# An antibody against a bacterial 4Fe-4S ferredoxin-type protein

The target was a bacterial protein containing a 4Fe-4S ferredoxin-type domain, and the binder was an antibody Fv.

Target sequence: MSLFDFFLKSEVNPRDLKDKTLKVNKTRCPQNHRCPSVRACPVGALTQDKYEAPKIDLKKCVKCGKCLRVCPTGAISFQ

Starting design: VH: EVQLVESGGGLVQPGGSLRLSCAASGFTLEGYWMHWVRQAPGKGLEWVAYILAEGNLTYYADSVKGRFTISADTSKNTAYLQMNSLRAEDTAVYYCARSGKPYDPNYTALIYWGQGTLVTVSS VL: DIQMTQSPSSLSASVGDRVTITCRASQSISDNLAWYQQKPGKAPKLLIYSATSLQSGVPSRFSGSRSGTDFTLTISSLQPEDFATYYCQQTFDYTRTFGQGTKVEIK

Structure prediction before any mutation:
């Protein structure tokens, strides 16, 4: 998924995300399920040890935002 | 303007089936979490199921697992709730609701609600 | 499932009163709690998200607070249009449990 496709589907202005990175807020994650964001990442930037909050490899991340959209608990955001 | 219109409610016998529709307008359904929440007469709100059509992610309350199926048809901008093996305790007004935008702070909350559709399960 | 225990189940108050409704989570849910208002015959309306944040268009007399797993909705000066039932909902877990509701009646 390109960054352009992401913004069209999300109705988000790309300027608002230019200087931000994806972050996981551990305290907002229930840490009791296999994380859907790990499977959803098209570039394999997310990993999970057991049921802990996922970790994001920012070197692999292309800022597509799919991990944020598939997380129903709001634990992942751009910051 | 965001609008959600539920339809498909009615009277059905125990063990029967019914399909509810939630027609969405004013936004593209595919990128938003869509919820069904029900309310039995005189009772509180009960979450039923929710879906993200992007990625086909679905979640169900234990009380409806195996009997209800939530789905979406993005070409019709419509979410559905297929209800099978209906029981008297499924009698409720069923609301369709949409989450906040993915990047807004109210993302996990239910911002827009339809008018509800009544399902009555009675012998 | 995370249980949300809401109290009281009902209350009566006069116009102008300060009204407090509480919701307790059976485990830590961070600030992942929403408050809804429902008037008779109508769909619910979001009041508060993330425990303390006021939804756009909601009057400033409504506020939310959190202490650990205890959450509070406060109406600082009750108005006649605030006759309604109020629900909390946890948005922390994949289950999206509501509290049982609190009916607010105007004397």
């Amino acid at each position: 998924m390109s960054l352009f496709d992401f913004f069209l589907k999300s109705e988000v202005n790309p300027r608002d995300l230019k200087d931000k990175t994806l972050k996981v807020n551990k305290t907002r994650c229930p840490q009791n399920h296999r994380c859907p964001s790990v499977r959803a990442c098209p570039v394999g930037a997310l990993t999970q040890d057991k049921y802990e909050a996922p970790k994001i490899d920012l070197k692999k991340c292309v800022k597509c935002g799919k991990c944020l959209r598939v997380c129903p608990t709001g634990a992942i955001s751009f910051q | 303007e965001v609008q959600l219109v539920e339809s498909g409610g009615g009277l059905v016998q125990p063990g029967g089936s019914l399909r509810l529709s939630c027609a969405a307008s004013g936004f593209t359904l595919e990128g938003y979490w869509m919820h069904w929440v029900r309310q039995a007469p005189g009772k509180g709100l009960e979450w039923v199921a929710y879906i993200l059509a992007e990625g086909n992610l679905t979640y169900y309350a234990d009380s409806v697992k195996g009997r209800f199926t939530i789905s979406a048809d993005t070409s019709k901008n419509t979410a559905y709730l297929q209800m099978n093996s209906l029981r008297a305790e499924d009698t409720a007004v069923y609301y369709c609701a949409r989450s906040g935008k993915p990047y807004d702070p109210n993302y996990t909350a239910l911002i827009y609600w339809g008018q509800g559709t009544l399902v009555t399960v009675s012998s | 499932d995370i249980q949300m225990t809401q109290s009281p189940s009902s209350l009566s108050a006069s116009v102008g009163d300060r009204v407090t409704i509480t919701c307790r989570a059976s485990q830590s849910i961070s600030d992942n709690l929403a408050w809804y208002q429902q008037k008779p015959g109508k769909a619910p309306k979001l009041l508060i998200y993330s425990a303390t944040s006021l939804q756009s268009g909601v009057p400033s007399r409504f506020s939310g607070s959190r202490s650990g797993t205890d959450f509070t909705l406060t109406i600082s000066s009750l108005q006649p249009e605030d006759f309604a039932t109020y629900y909390c909902q946890q948005t922390f877990d994949y289950t999206r449990t509501f509290g049982q509701g609190t009916k607010v009646e105007i004397k």

The site spanned the target's N-terminal region, the stretch from Thr27 to Pro36, and a short helix and loop around Arg69 and Pro72. Numbering is sequential along each chain. All structures and binding effects were computational predictions, with no experimental measurements behind them. Each design was built from the best one so far, called the reference.

## The heavy chain along target Arg69 to Thr73

The first mutation, heavy Glu54Pro, replaced a CDR-H2 residue that formed a salt bridge with target Arg69 and lay against Met1. It deserved a look because it was predicted to impair binding severely. No reliable pose emerged. Proline cannot pair with arginine and also constrains the backbone, so either effect could have been responsible.

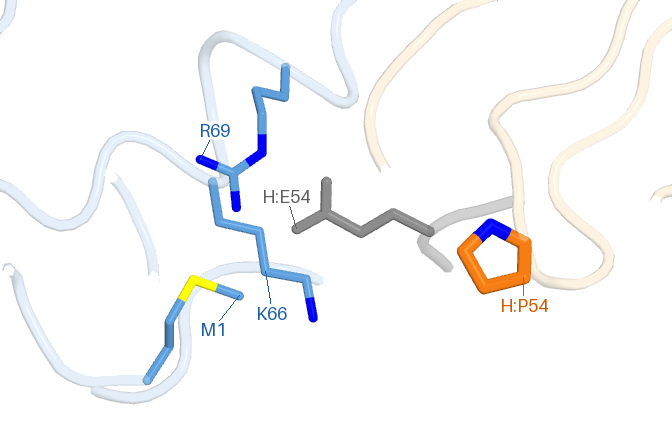
Heavy Glu54Pro overlaid on the earlier pose near target Met1, Lys66 and Arg69, with the old side chain gray, the new one orange and target residues blue. Dashes in these pictures mark polar contacts in a single prediction; the description keeps to bonds found in a majority of the models.

Heavy Thr108Asp altered a CDR-H3 residue resting on target Thr73. Its predicted effect on binding, judged against the reference, was a large reduction. The complex could not be modelled with confidence. This spot may need threonine's methyl group and tolerate a more polar side chain poorly.

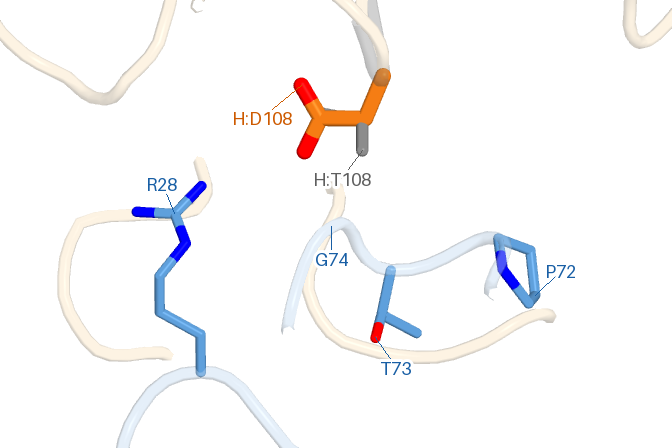
Heavy Thr108Asp overlaid on the earlier pose near target Pro72, Thr73 and Gly74.

Heavy Leu52Ala and heavy Thr108Asn changed the residues touching target Val70 and Thr73, respectively. Where both were made, predicted affinity fell sharply. The pose was again uncertain. Both mutations removed nonpolar surface, a plausible cause, though their shares could not be separated.

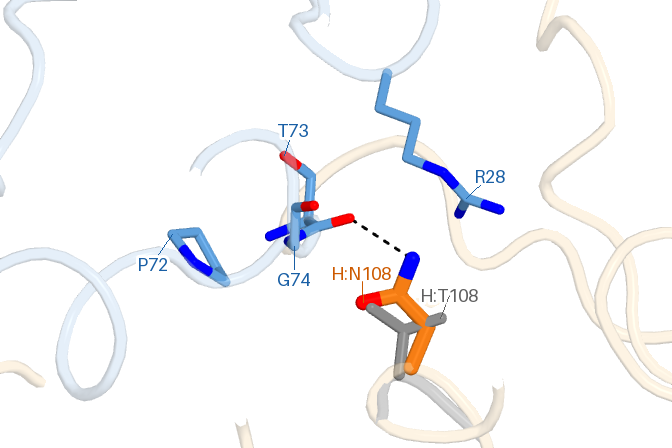
Heavy Thr108Asn near target Pro72, Thr73 and Gly74.

## Around target Arg28 and Pro72

Light Asn32Tyr replaced a CDR-L1 residue hydrogen-bonded to target Arg28. It was notable for a steep predicted loss of binding. No dependable pose was found, and the ring may have been too large for a space that suited a small amide.

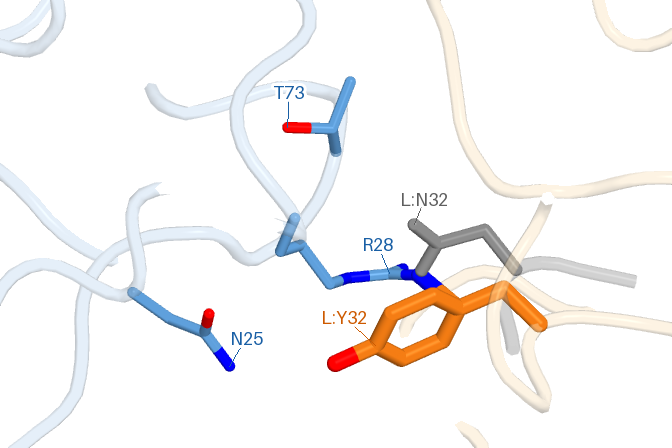
Light Asn32Tyr near target Asn25, Arg28 and Thr73.

Heavy Phe27Leu changed a residue that grazed target Glu11, while light Arg96Asp replaced one hydrogen-bonded to the backbone of target Pro72. Their computed effect on binding was a large reduction, with no trustworthy pose. Aspartate is short and cannot donate a hydrogen bond to a backbone carbonyl, although the heavy mutation may also have contributed.

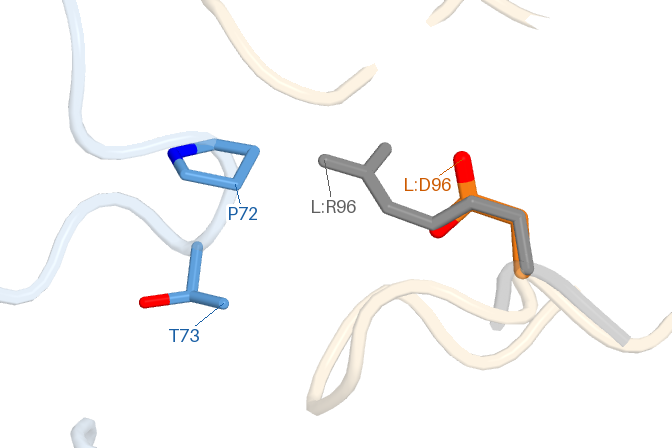
Light Arg96Asp overlaid on the earlier pose near target Pro72 and Thr73.

Heavy Tyr59Pro removed a ring lying against target Pro72, and light Thr91Asp changed a residue that only brushed target Thr73. With both in place, predicted affinity was roughly preserved, and the reference stayed. The proline made no lasting contact, and the aspartate remained marginal. Heavy Leu57 shifted from target Pro36 and Val70 onto Pro72, perhaps filling in for the ring. Light Asn32 lost its bond to target Arg28, while light Ser30 gained one to Thr27.

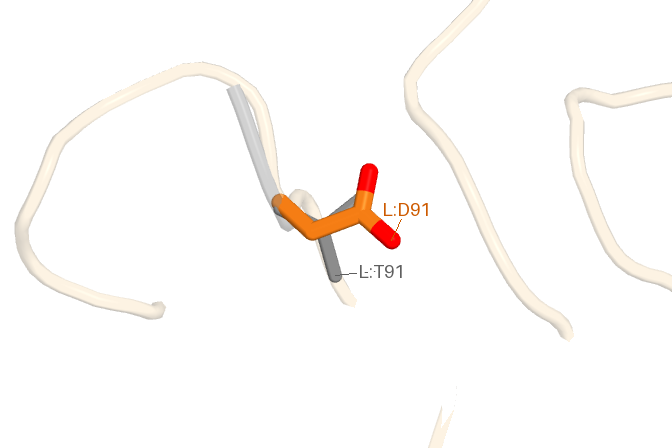
Light Thr91Asp, with no target residue close enough to be drawn.

Light Asn32Gln lengthened the amide bonded to target Arg28, and light Phe92His replaced a CDR-L3 ring touching target Arg28, Cys29 and Pro30. The pair merited attention because it improved predicted binding, and it became the reference. Light Gln32 lay against target Arg28 and hydrogen-bonded to the Thr73 backbone, while light His92 still met Arg28 and Pro30. A smaller, more polar ring may have suited this charged patch.

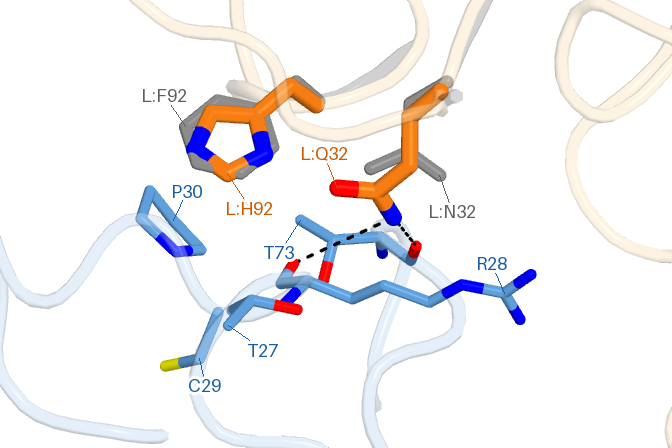
Light Phe92His and Asn32Gln near target Arg28, Pro30 and Thr73.

Light Gln32Asn restored the original amide in place of the one spanning target Arg28 and Thr73. Its predicted effect was about neutral, so the reference kept glutamine. The asparagine hydrogen-bonded to the backbone of target Arg28. Since either amide served, light His92 probably supplied most of the preceding gain.

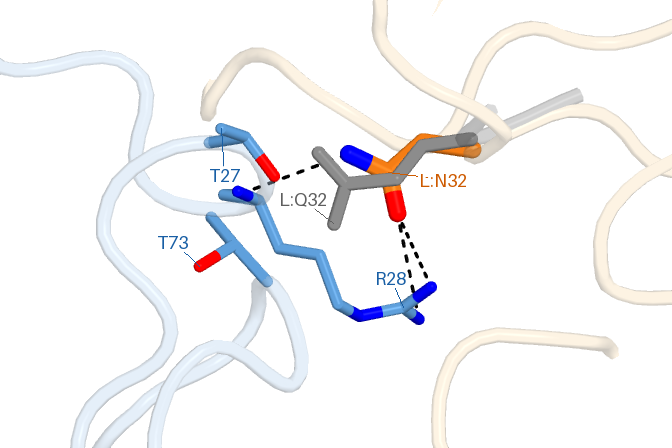
Light Gln32Asn near target Thr27, Arg28 and Thr73.

## The Val70 patch and the contacts flanking it

Heavy Leu52Trp and heavy Tyr59Leu changed CDR-H2 residues that touched target Val70 and Pro72, respectively. Where these were made, modelled affinity dropped steeply and no convincing pose remained. Heavy Tyr59 had been replaceable in an earlier pair, which cast suspicion on tryptophan's bulk without proving it responsible.

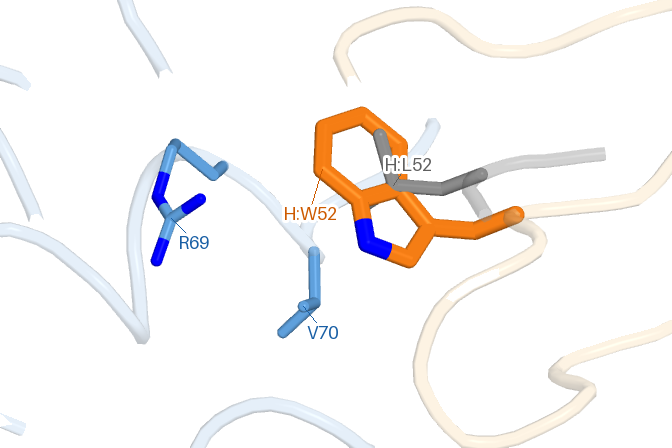
Heavy Leu52Trp near target Arg69 and Val70.

Heavy Glu30Gln and light Asp31Gly each neutralized a salt-bridging acid, paired with target Lys9 and Arg28, respectively. They were worth examining because they greatly impaired predicted binding. The glutamine scarcely reached target Lys9, the glycine made no stable contact, and heavy Tyr103 lost a hydrogen bond to target Arg69. Light His92 gained a bond to the target Arg28 backbone, but this apparently could not offset the losses.

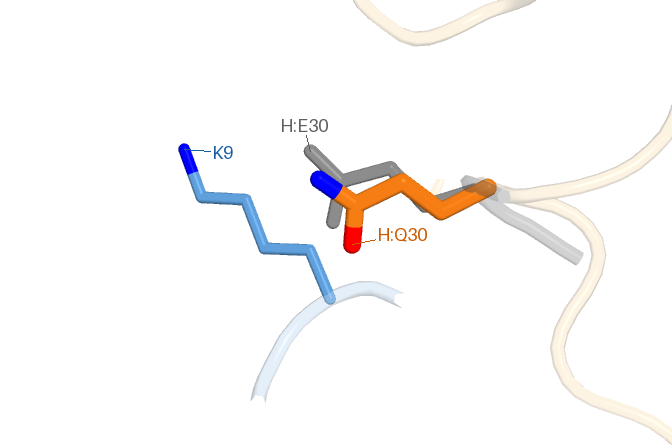
Heavy Glu30Gln near target Lys9.

Heavy Leu52Glu put a charge where leucine met target Val70, and light His92Leu removed the ring beside target Arg28 and Pro30. The predicted effect, relative to the reference, was a large reduction, and the pose was unresolved. A carboxylate is a poor partner for valine, but the lost ring could also have mattered.

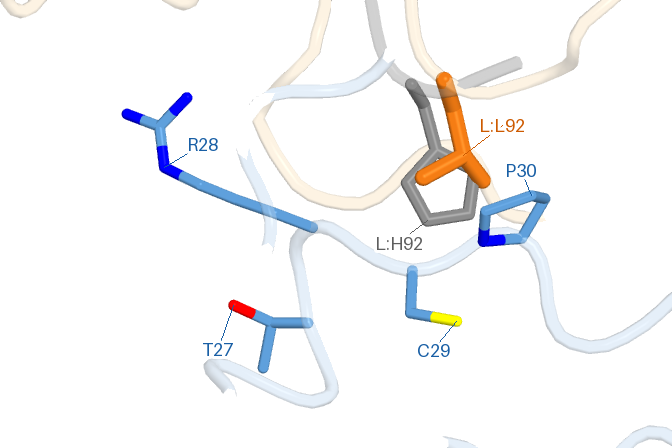
Light His92Leu near target Arg28, Cys29 and Pro30.

Light Arg96Tyr replaced the arginine bonded to the backbone of target Pro72. Here predicted affinity held about steady, and the mutation was not carried forward. Tyrosine kept the hydrogen bond, suggesting that a donor with enough reach mattered more than positive charge.

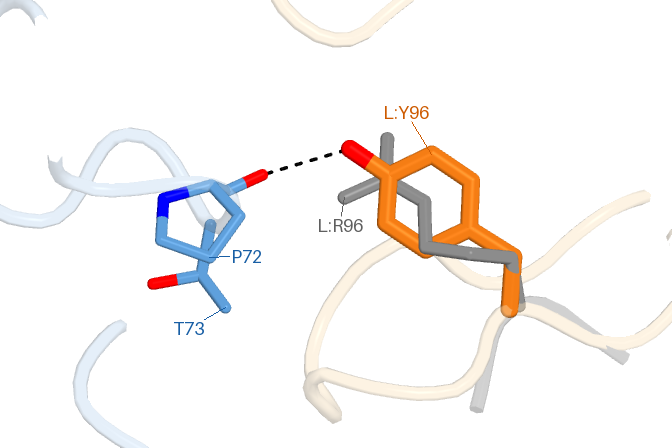
Light Arg96Tyr near target Pro72 and Thr73.

Heavy Leu52Asp and heavy Leu57Ser replaced two leucines that both touched target Val70, the latter also reaching Pro36. The pair was instructive because it was predicted to weaken binding greatly. The aspartate only skimmed target Val70 and the serine only skimmed Pro36, while heavy Tyr103 lost its bond to target Arg69. Short polar side chains probably left this hydrophobic patch poorly covered.

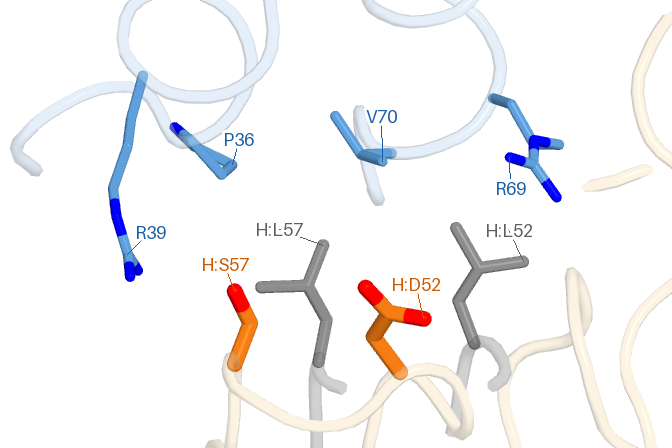
Heavy Leu52Asp and Leu57Ser near target Pro36, Arg69 and Val70.

## The target's N-terminal helix and the light-chain side

Heavy Gly31Tyr added a side chain to CDR-H1 where glycine had hardly touched target Lys9. Its computed effect on binding was an improvement, making this design the reference. The tyrosine hydrogen-bonded to target Asp5 and lay against Phe6, Lys9 and Ser10. Heavy Thr28 also engaged target Lys9, and heavy Pro102 reached Phe6. Covering this underused surface seemingly outweighed the loss of heavy Glu30's salt bridge to Lys9.

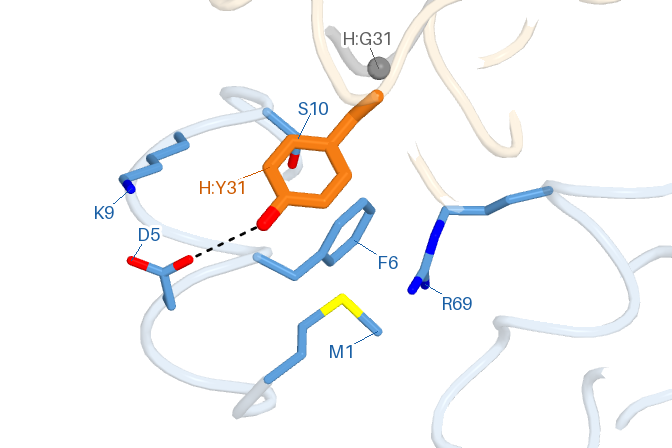
Heavy Gly31Tyr near target Asp5, Phe6, Lys9 and Ser10.

Light Gln32Tyr and light His92Tyr replaced two residues touching target Arg28, which also reached Thr73 and Pro30, respectively. Where both were made, predicted affinity plunged, and no credible pose was obtained. Tyrosine at light 32 had already been damaging alone, so crowding there may have been enough.

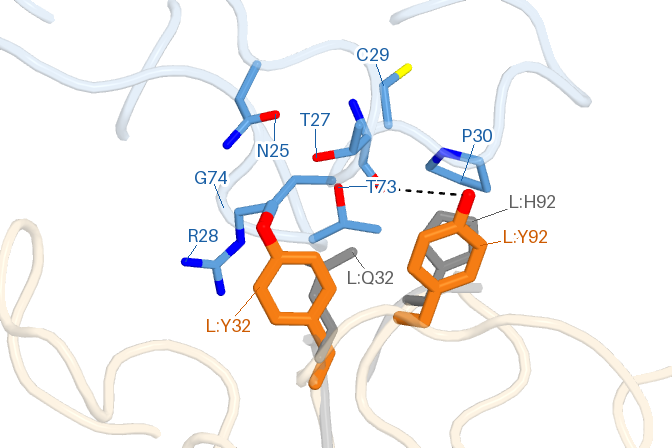
Light Gln32Tyr and His92Tyr near target Arg28, Pro30 and Thr73.

## What the predictions favor at this site

The best design carried heavy Gly31Tyr, light Asn32Gln and light Phe92His. It was predicted to bind far better than the start, although its modelled interface was only moderately confident.

Final design: VH: EVQLVESGGGLVQPGGSLRLSCAASGFTLEYYWMHWVRQAPGKGLEWVAYILAEGNLTYYADSVKGRFTISADTSKNTAYLQMNSLRAEDTAVYYCARSGKPYDPNYTALIYWGQGTLVTVSS VL: DIQMTQSPSSLSASVGDRVTITCRASQSISDQLAWYQQKPGKAPKLLIYSATSLQSGVPSRFSGSRSGTDFTLTISSLQPEDFATYYCQQTHDYTRTFGQGTKVEIK

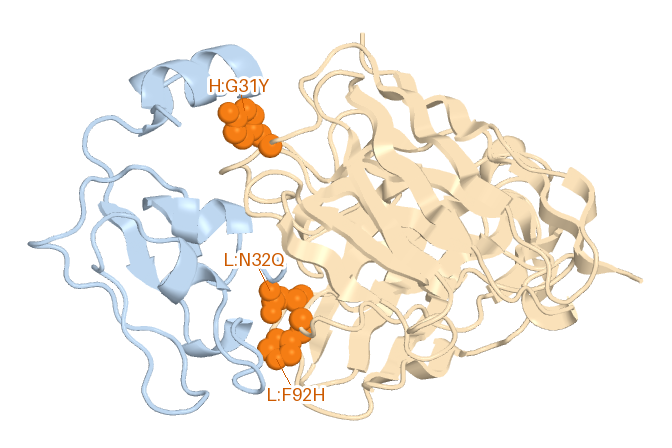
The final complex, with the target pale blue, the binder pale orange and the side chains that differ from the start as orange spheres.

At the center of the model, heavy Trp33, Tyr103 and Tyr107, none of them varied, engaged target Arg69 and its hydrophobic neighbors. Around that core, the predictions favored tyrosine at heavy 31 against the N-terminal helix, glutamate at heavy 54 opposite target Arg69, and threonine at heavy 108 against Thr73. They also favored leucines at heavy 52 and 57 over target Val70, though these were only changed in pairs.

On the light side, they favored an amide at 32, histidine at 92 and probably the acid at 31, all around target Arg28, plus a long hydrogen-bond donor at 96 for the Pro72 backbone. They argued against tyrosine at light 32, proline at heavy 54, aspartate at heavy 108, and stripping the hydrophobic cover from target Val70.